Shaping a small helical binder for a bacterial asparaginase

A protein surface that mixes greasy side chains with charged ones poses an awkward chemical problem. A binder has to cover the nonpolar parts closely enough to exclude water, without stranding a charge or a backbone hydrogen bond underneath. This site on a bacterial asparaginase is such a surface, made of helices bordered by strands and loops.

The target sequence is MLRIFTTGGTFDKVYFDANSEFQIGDSEIPEMLREANVTFDIAVESVLRKDSLELTDEDRQILYERVAKVPETRVLITHGTDTMVQTAQLLLADERAKLGGKTIVITGAMQPSRMRRSDAMFNLGFAVAAVQVLQAGVYLAMNGRLFDPREARKNVQAHRFEAISRKPG

The starting binder, 79 residues long, is MSIKEKIQEKLRGNGKEVDAAEFLKVIVKEQGLDRGKEVLFYMISFGIEDEEEKERLLNAKNEEELLEIIEEYSDEIFS

The predicted pose of the binder on its target:
Amino acid sequence: MLRIFTTGGTFDKVYFDANSEFQIGDSEIPEMLREANVTFDIAVESVLRKDSLELTDEDRQILYERVAKVPETRVLITHGTDTMVQTAQLLLADERAKLGGKTIVITGAMQPSRMRRSDAMFNLGFAVAAVQVLQAGVYLAMNGRLFDPREARKNVQAHRFEAISRKPG
Amino acid sequence: MSIKEKIQEKLRGNGKEVDAAEFLKVIVKEQGLDRGKEVLFYMISFGIEDEEEKERLLNAKNEEELLEIIEEYSDEIFS
Repeated sequence: MLRIFTTGGTFDKVYFDANSEFQIGDSEIPEMLREANVTFDIAVESVLRKDSLELTDEDRQILYERVAKVPETRVLITHGTDTMVQTAQLLLADERAKLGGKTIVITGAMQPSRMRRSDAMFNLGFAVAAVQVLQAGVYLAMNGRLFDPREARKNVQAHRFEAISRKPG
Repeated sequence: MSIKEKIQEKLRGNGKEVDAAEFLKVIVKEQGLDRGKEVLFYMISFGIEDEEEKERLLNAKNEEELLEIIEEYSDEIFS
């Protein structure tokens, strides 16, 4: 049983409301899963509907509590790319093991899922595969790569996620 | 050594990341070809609609053929 939490971002539909304000609509994830003929049980739940730059510490705490409460041990989170690492590091900070025993993969897209040659479909497929086979922990799946959130960053200039270079001492 | 330990070793090494092909290779080595096919099926399910490519996956005889599929797909998106 896999649980997918959506928070807003490039997997979500975007529209203008009656006041010509930019809005984040329903997630495209349920439609993508249906079209892929997925053969195992997946539950999709919207937790937040915000651009990741608008997420507060309280919002991230809400997500954490929802992840901790569900019975599923395999959890995928779709998240905007700008503050994805920040959310992942909050989930890693569970010193009391509330999230212990859960495999958590966080992903998103650099290009909207409806765009031709978007990374969204690849990232979703890789994240779904990774969450099925990895043991407990928190992981990022972006640009066809898997990262430890403690060692990753978004390189805005390069339009990709990359490992942080660290030197001893 | 478990799959988690092998993946964690690669994530903490000089590369500090694991691409999709490296990930699949670990799965095939540790859990066998049939599990590799299942994992690869999930990896491509959202992006590949072509029935010929799905047949290619089902008919693969070894690790190398599975890696060719994921490498071609990854190169298409990220190259």

All structures here are computed, and each outcome comes from comparing predicted interfaces rather than from measurement. Mutations are always in the binder. Each variant is made from the parent sequence, the best design so far, and replaces it only when predicted to bind better.

Carrying K4F+F23L, the binder is predicted to be much weaker than the parent sequence. In the binder's second helix, F23 lies against the target's F126, A130, V133, L134 and L146, whereas leucine reaches only F126 and A130. Position 4, in the first helix, trades target Q135 for V133, and binder I7 loses target L134. A poorly filled nonpolar patch is a plausible cause, though either mutation could contribute.

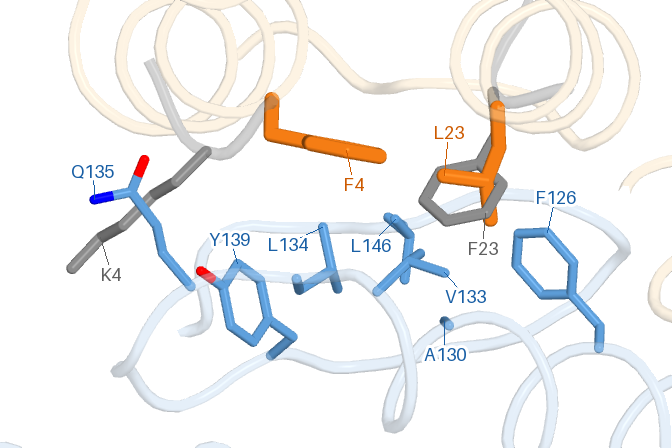
F23L and K4F near target F126, A130, V133 and Q135, with old side chains in gray, new ones in orange and target residues in blue. The close-ups each come from a single predicted structure, whose polar contacts are dashed; the discussion ignores those that don't recur across predictions.

With E17M+D19V+A20L, the modelled interaction is badly undermined, and the binder has no reliable placement. In the parent, loop residues E17 and D19 form salt bridges with target R145, while A20, early in the second helix, nestles against target F122 and F126 and shares a backbone hydrogen bond with G144. Removing the charges and crowding that snug position are both possible explanations.

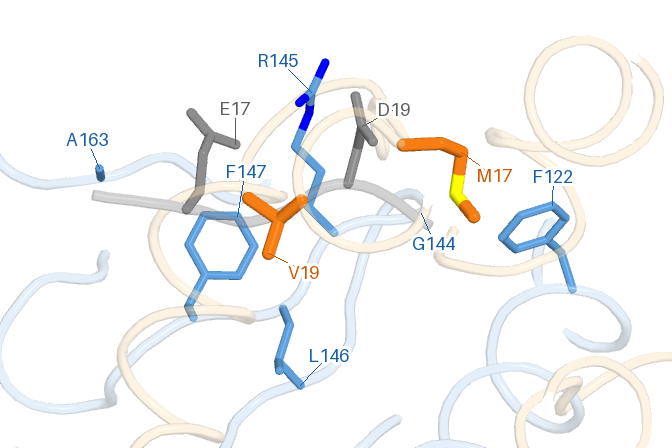
D19V and E17M, laid onto the earlier design's pose, near target R145 and F147.

Next the binder receives S45M+G47L, and the predicted outcome is an improvement. In the third helix, serine and glycine only graze target A36 and M121, respectively. M45 now reaches target V38 and V128, the latter previously touched by binder F46, and L47 covers target M121 and F122. The longer side chains probably bury nonpolar surface that was left open. This variant becomes the parent sequence.

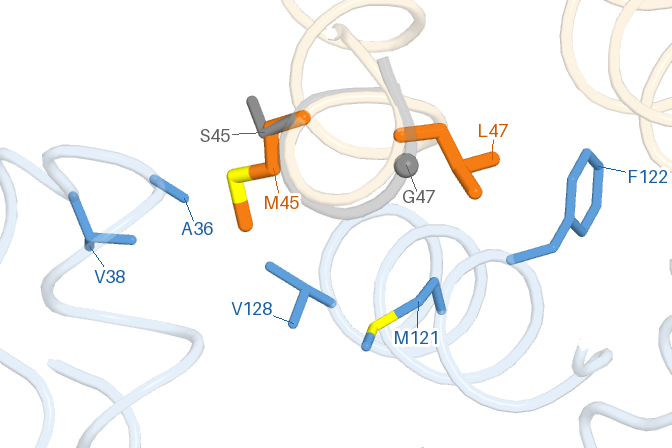
S45M and G47L with target A36, V38, M121, F122 and V128.

Under V39I+I77M+F78M, predicted binding is worse. I39, in the third helix, makes firmer contact with target V133. In the fifth helix, however, I77 had touched target D119, and F78 had spread over D119, F122, N143 and G144. Neither methionine holds a steady contact, suggesting that this end of the binder loses its grip.

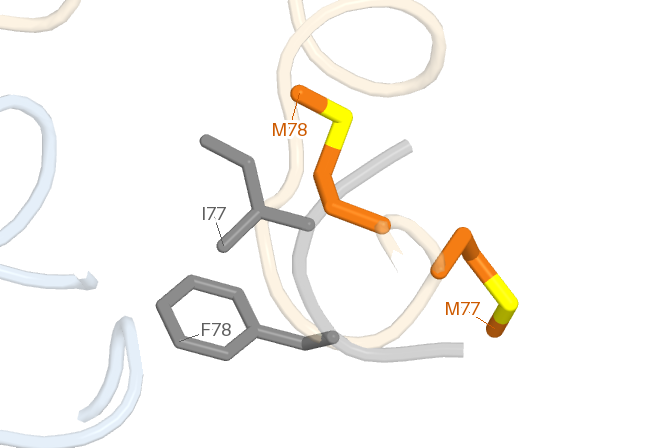
F78M and I77M, with the old binder laid onto the new pose and no target residue close enough to draw.

Set against the parent, F46M+Y73S is predicted to be far inferior, with no dependable bound arrangement. Binder F46, in the third helix, normally sits among target M32, L33, A36, M121, L124 and G125, and binder Y73 leans on target F122 from the fifth. Two broad rings go at once, so the loss cannot be assigned to either.

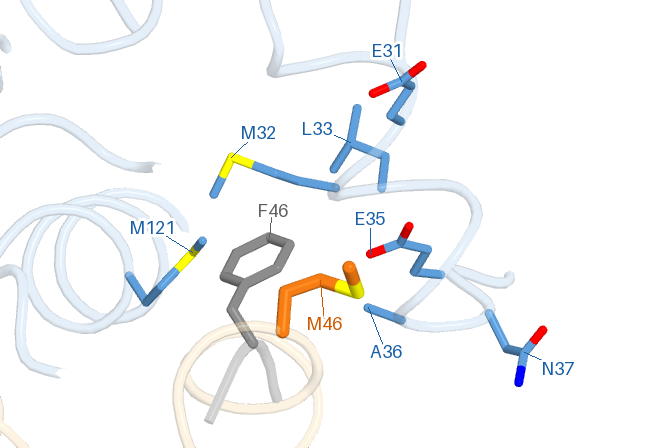
F46M, laid onto the earlier design's pose, near target M32, L33, A36 and M121.

D19S+F23W probably makes a much weaker binder. S19 touches target R145, which D19 only brushes in the current parent. Tryptophan keeps most of the contacts of F23 but exchanges target L146 for A129, and binder A20 loses target F122. The larger ring may shift the helix, although the missing charge could matter too.

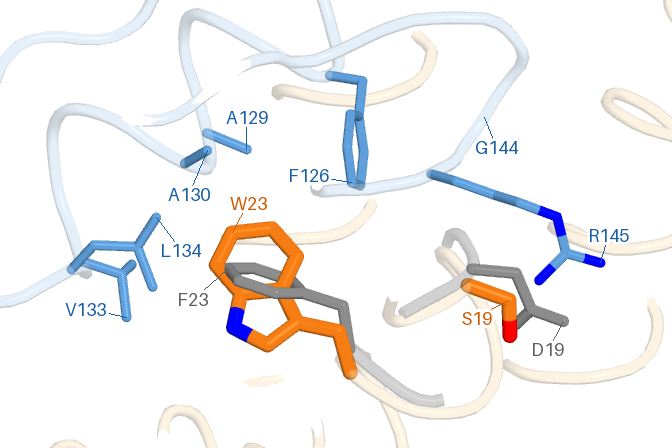
F23W and D19S with target F126, A129, V133 and R145.

Due to V18W+E76R, the computed interaction is undermined. The backbone hydrogen bond from loop position 18 to target L146 survives, and tryptophan adds no contact. In the fifth helix, E76 had formed a salt bridge with target R117, while R76 finds no steady partner. Replacing an attraction with a like charge is the more evident suspect.

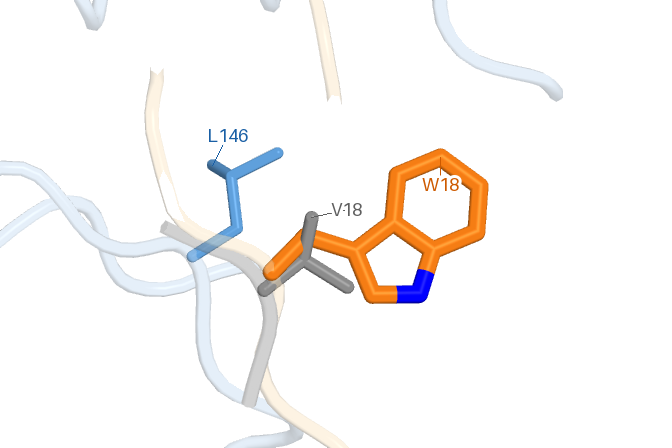
V18W beside target L146.

The next change is R35Q+F78L, and the expected result is a decline. Binder R35, in the third helix, only skims target Q132 and V133, and glutamine makes no lasting contact. L78 retains target F122 and N143 but gives up D119 and G144, while binder Y73 also loses F122. Leucine seems to cover this corner less fully than a flat ring.

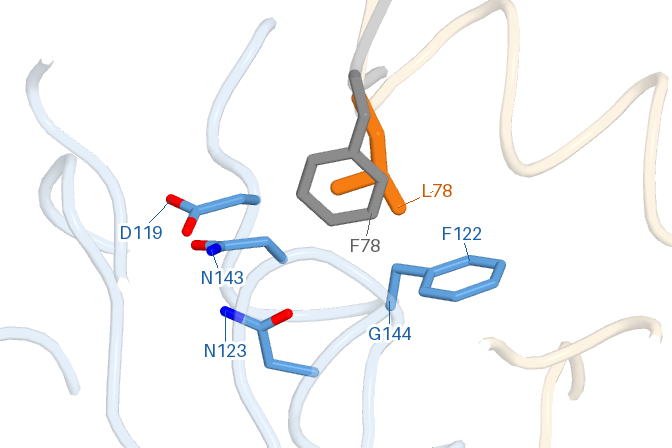
F78L with target D119, F122, N143 and G144.

Under V18I+F23Y+F78W, predicted binding is far worse. I18 keeps its backbone bond and adds packing against target L146, and W78 retains the partners of F78. Y23 hydrogen-bonds to the backbone of target A129 but loses L134 and L146. A hydroxyl may sit poorly in this nonpolar patch, though these modest contact changes do not fully explain so large a drop.

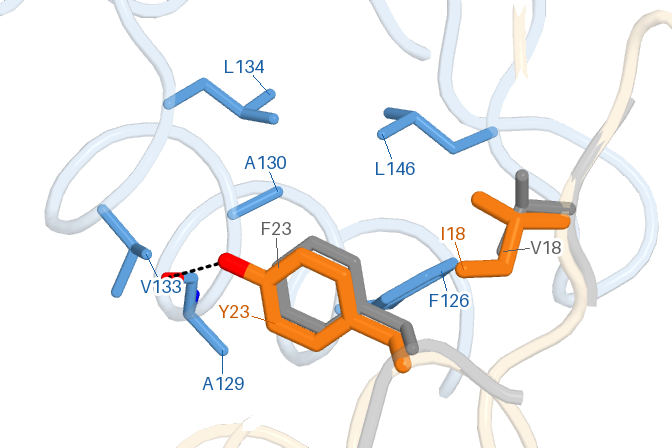
F23Y and V18I with target F126, A129, L134 and L146.

Compared with the parent, E17N+L47A+F78I comes out inferior in predicted binding. N17 turns the salt bridge with target R145 into a neutral hydrogen bond. A47 no longer holds target M121 or F122, and I78 keeps only target G144. Less coverage around F122 is a reasonable explanation, but all three sites give something up.

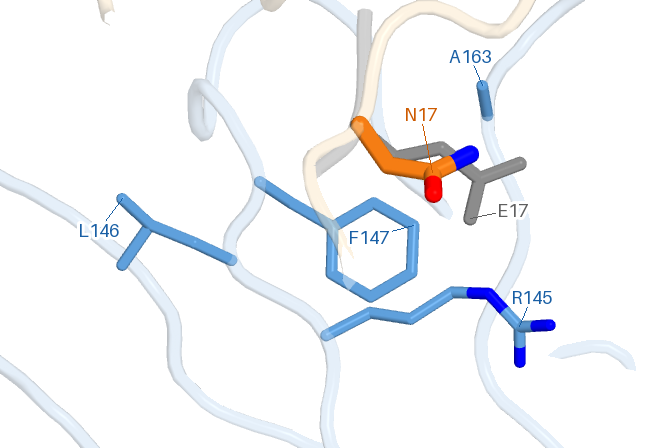
E17N with target R145, L146 and F147.

Carrying E17Y+I77V, the binder is predicted to be about as strong as the parent, which stays in place. Tyrosine loses the salt bridge but still rests against target R145 and F147. Valine keeps target D119 and picks up F122. Either the salt bridge is dispensable or the new packing makes up for it.

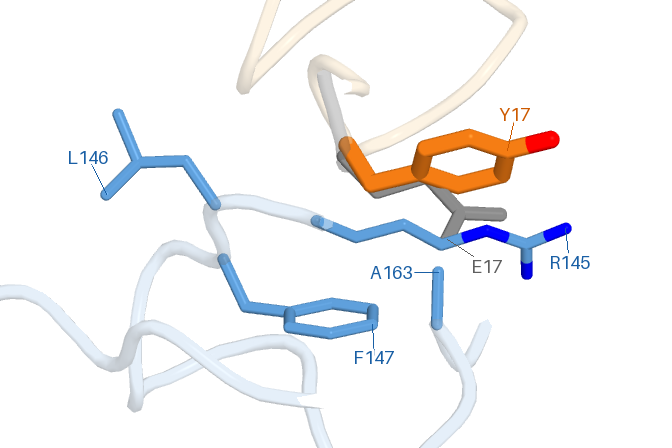
E17Y with target R145, L146 and F147.

With V18D+A20Q, the modelled interaction suffers badly. The binder's backbone hydrogen bonds to target L146 and G144 both disappear, although Q20 still touches target F122 and F126. Binder E17 loses its salt bridge, and both it and L11 leave target F147. The loop appears to peel away from the target's strand, perhaps because larger, polar side chains cannot settle there.

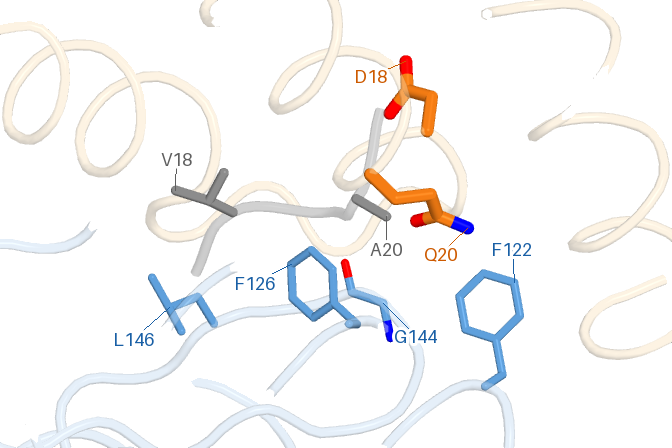
A20Q and V18D with target F122, F126, G144 and L146.

Another variant brings D19R+F46I+L47I, and the predicted outcome is a steep decline. R19 puts a positive charge beside target R145. I46 loses target L33, A36 and G125, I47 loses target F122, and binder M45 loses target V128. Isoleucine branches close to the backbone and may lack the reach needed here, with charge repulsion possibly adding to the cost.

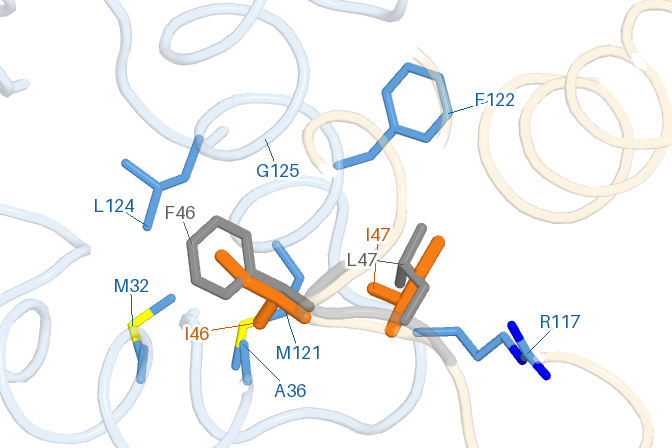
F46I and L47I with target M32, A36, M121, F122 and L124.

Under I7V+L47M+F78M, binding is expected to be worse. V7, in the first helix, still touches target L134, and M47 still covers target M121 and F122. M78 abandons the phenylalanine's site for target R117, where it makes a backbone hydrogen bond. That relocation is the clearest change and may account for the decline.

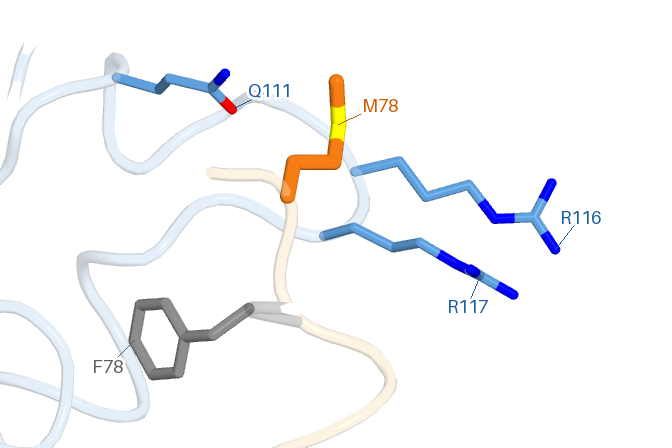
F78M, with the old binder laid onto the new pose, near target Q111, R116 and R117.

Set against the parent, F23L+M43I+L47Y is predicted to bind far less well. Position 43, in the third helix, extends from target F126 to F122 and G125, and Y47 adds hydrogen bonds to the backbone of target S118 and F122. But leucine at 23 again misses target L134 and L146, and binder Y42 moves off target A129 and Q132. The new contacts apparently cannot offset such losses.

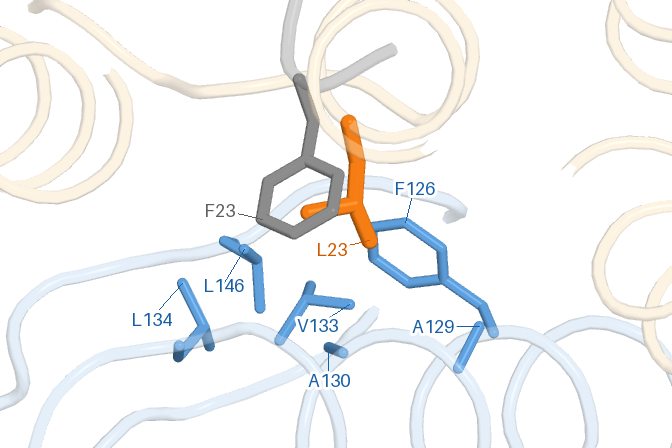
F23L with target F126, A130, V133, L134 and L146.

V18Q+D19Q+I27Y probably yields a much weaker binder, and its position on the target is uncertain. In the parent, V18 supplies the backbone bond to target L146, D19 lies near target R145, and I27, in the second helix, touches target V133. A disturbed loop or an oversized tyrosine could be responsible, but there are no trustworthy new contacts to tell us.

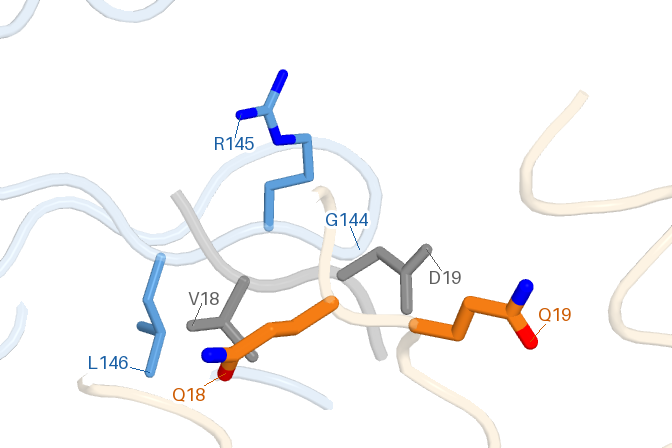
D19Q and V18Q near target G144, R145 and L146.

Due to F23H+F46Y, the predicted interaction is severely undermined, with no convincing bound structure. Both replacements remain aromatic but bring polar atoms, histidine to the patch around target F126 and L134, and tyrosine to the pocket by target M32 and L124. Burying such atoms without hydrogen-bond partners is generally costly and may be the trouble here.

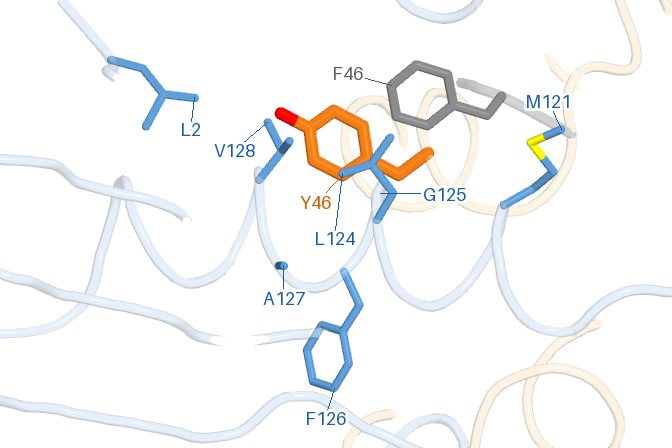
F46Y, laid onto the earlier design's pose, near target M121, L124, G125 and V128.

The binder then takes K4P+N62S+S74L, and the predicted outcome is an improvement. P4 touches target Q135 as lysine did, and loop position 62 has no steady target contact before or after. L74, in the fifth helix, meets target F122 as serine did, but offers more nonpolar surface. Binder M45 gains target A36, while binder Y42 loses target Q132. Better burial of F122 is plausible, though the contacts single out no mutation. This variant becomes the parent sequence.

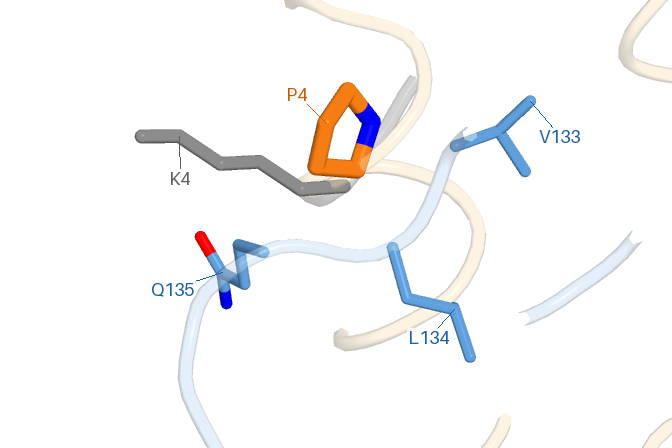
K4P with target V133, L134 and Q135.

The best design overall carries K4P+S45M+G47L+N62S+S74L. It is predicted to bind better than the starting design, and its interface is modelled with confidence.

Its sequence is MSIPEKIQEKLRGNGKEVDAAEFLKVIVKEQGLDRGKEVLFYMIMFLIEDEEEKERLLNAKSEEELLEIIEEYLDEIFS

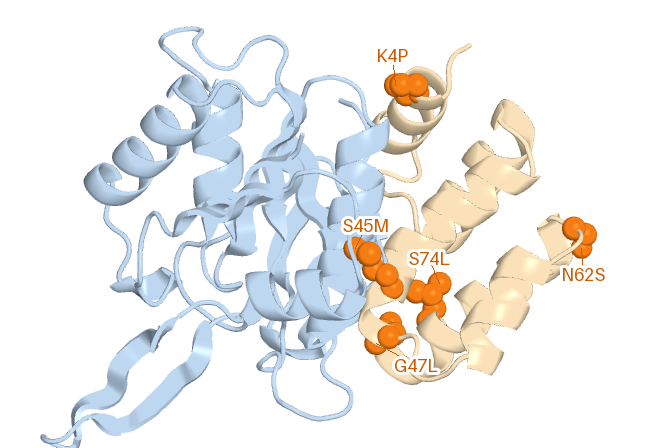
The final complex, with the target in pale blue, the binder in pale orange and side chains that differ from the start as orange spheres.

For this target, the predictions favor broad nonpolar coverage built around phenylalanines. Binder F23 covers the patch from target F126 to L146, F46 fills the pocket around target M32, M121 and L124, and F78 lies over target D119, F122, N143 and G144. Every variant that replaces one of them fares worse in the models, although always with other mutations alongside. Around them, the predictions favor methionine at binder position 45, reaching target A36, V38 and V128, and leucines at 47 and 74, both against target F122.

At the edge, the models favor keeping binder V18 and the small A20, whose backbones pair with target L146 and G144. Acidic side chains suit the target's R117 and R145, though binder position 17 accepts tyrosine when paired with I77V. The changes to avoid, on these predictions, are polar or reshaped substitutes for the phenylalanines, bulky or polar residues at binder positions 18 and 20, and positive charges facing the target's arginines.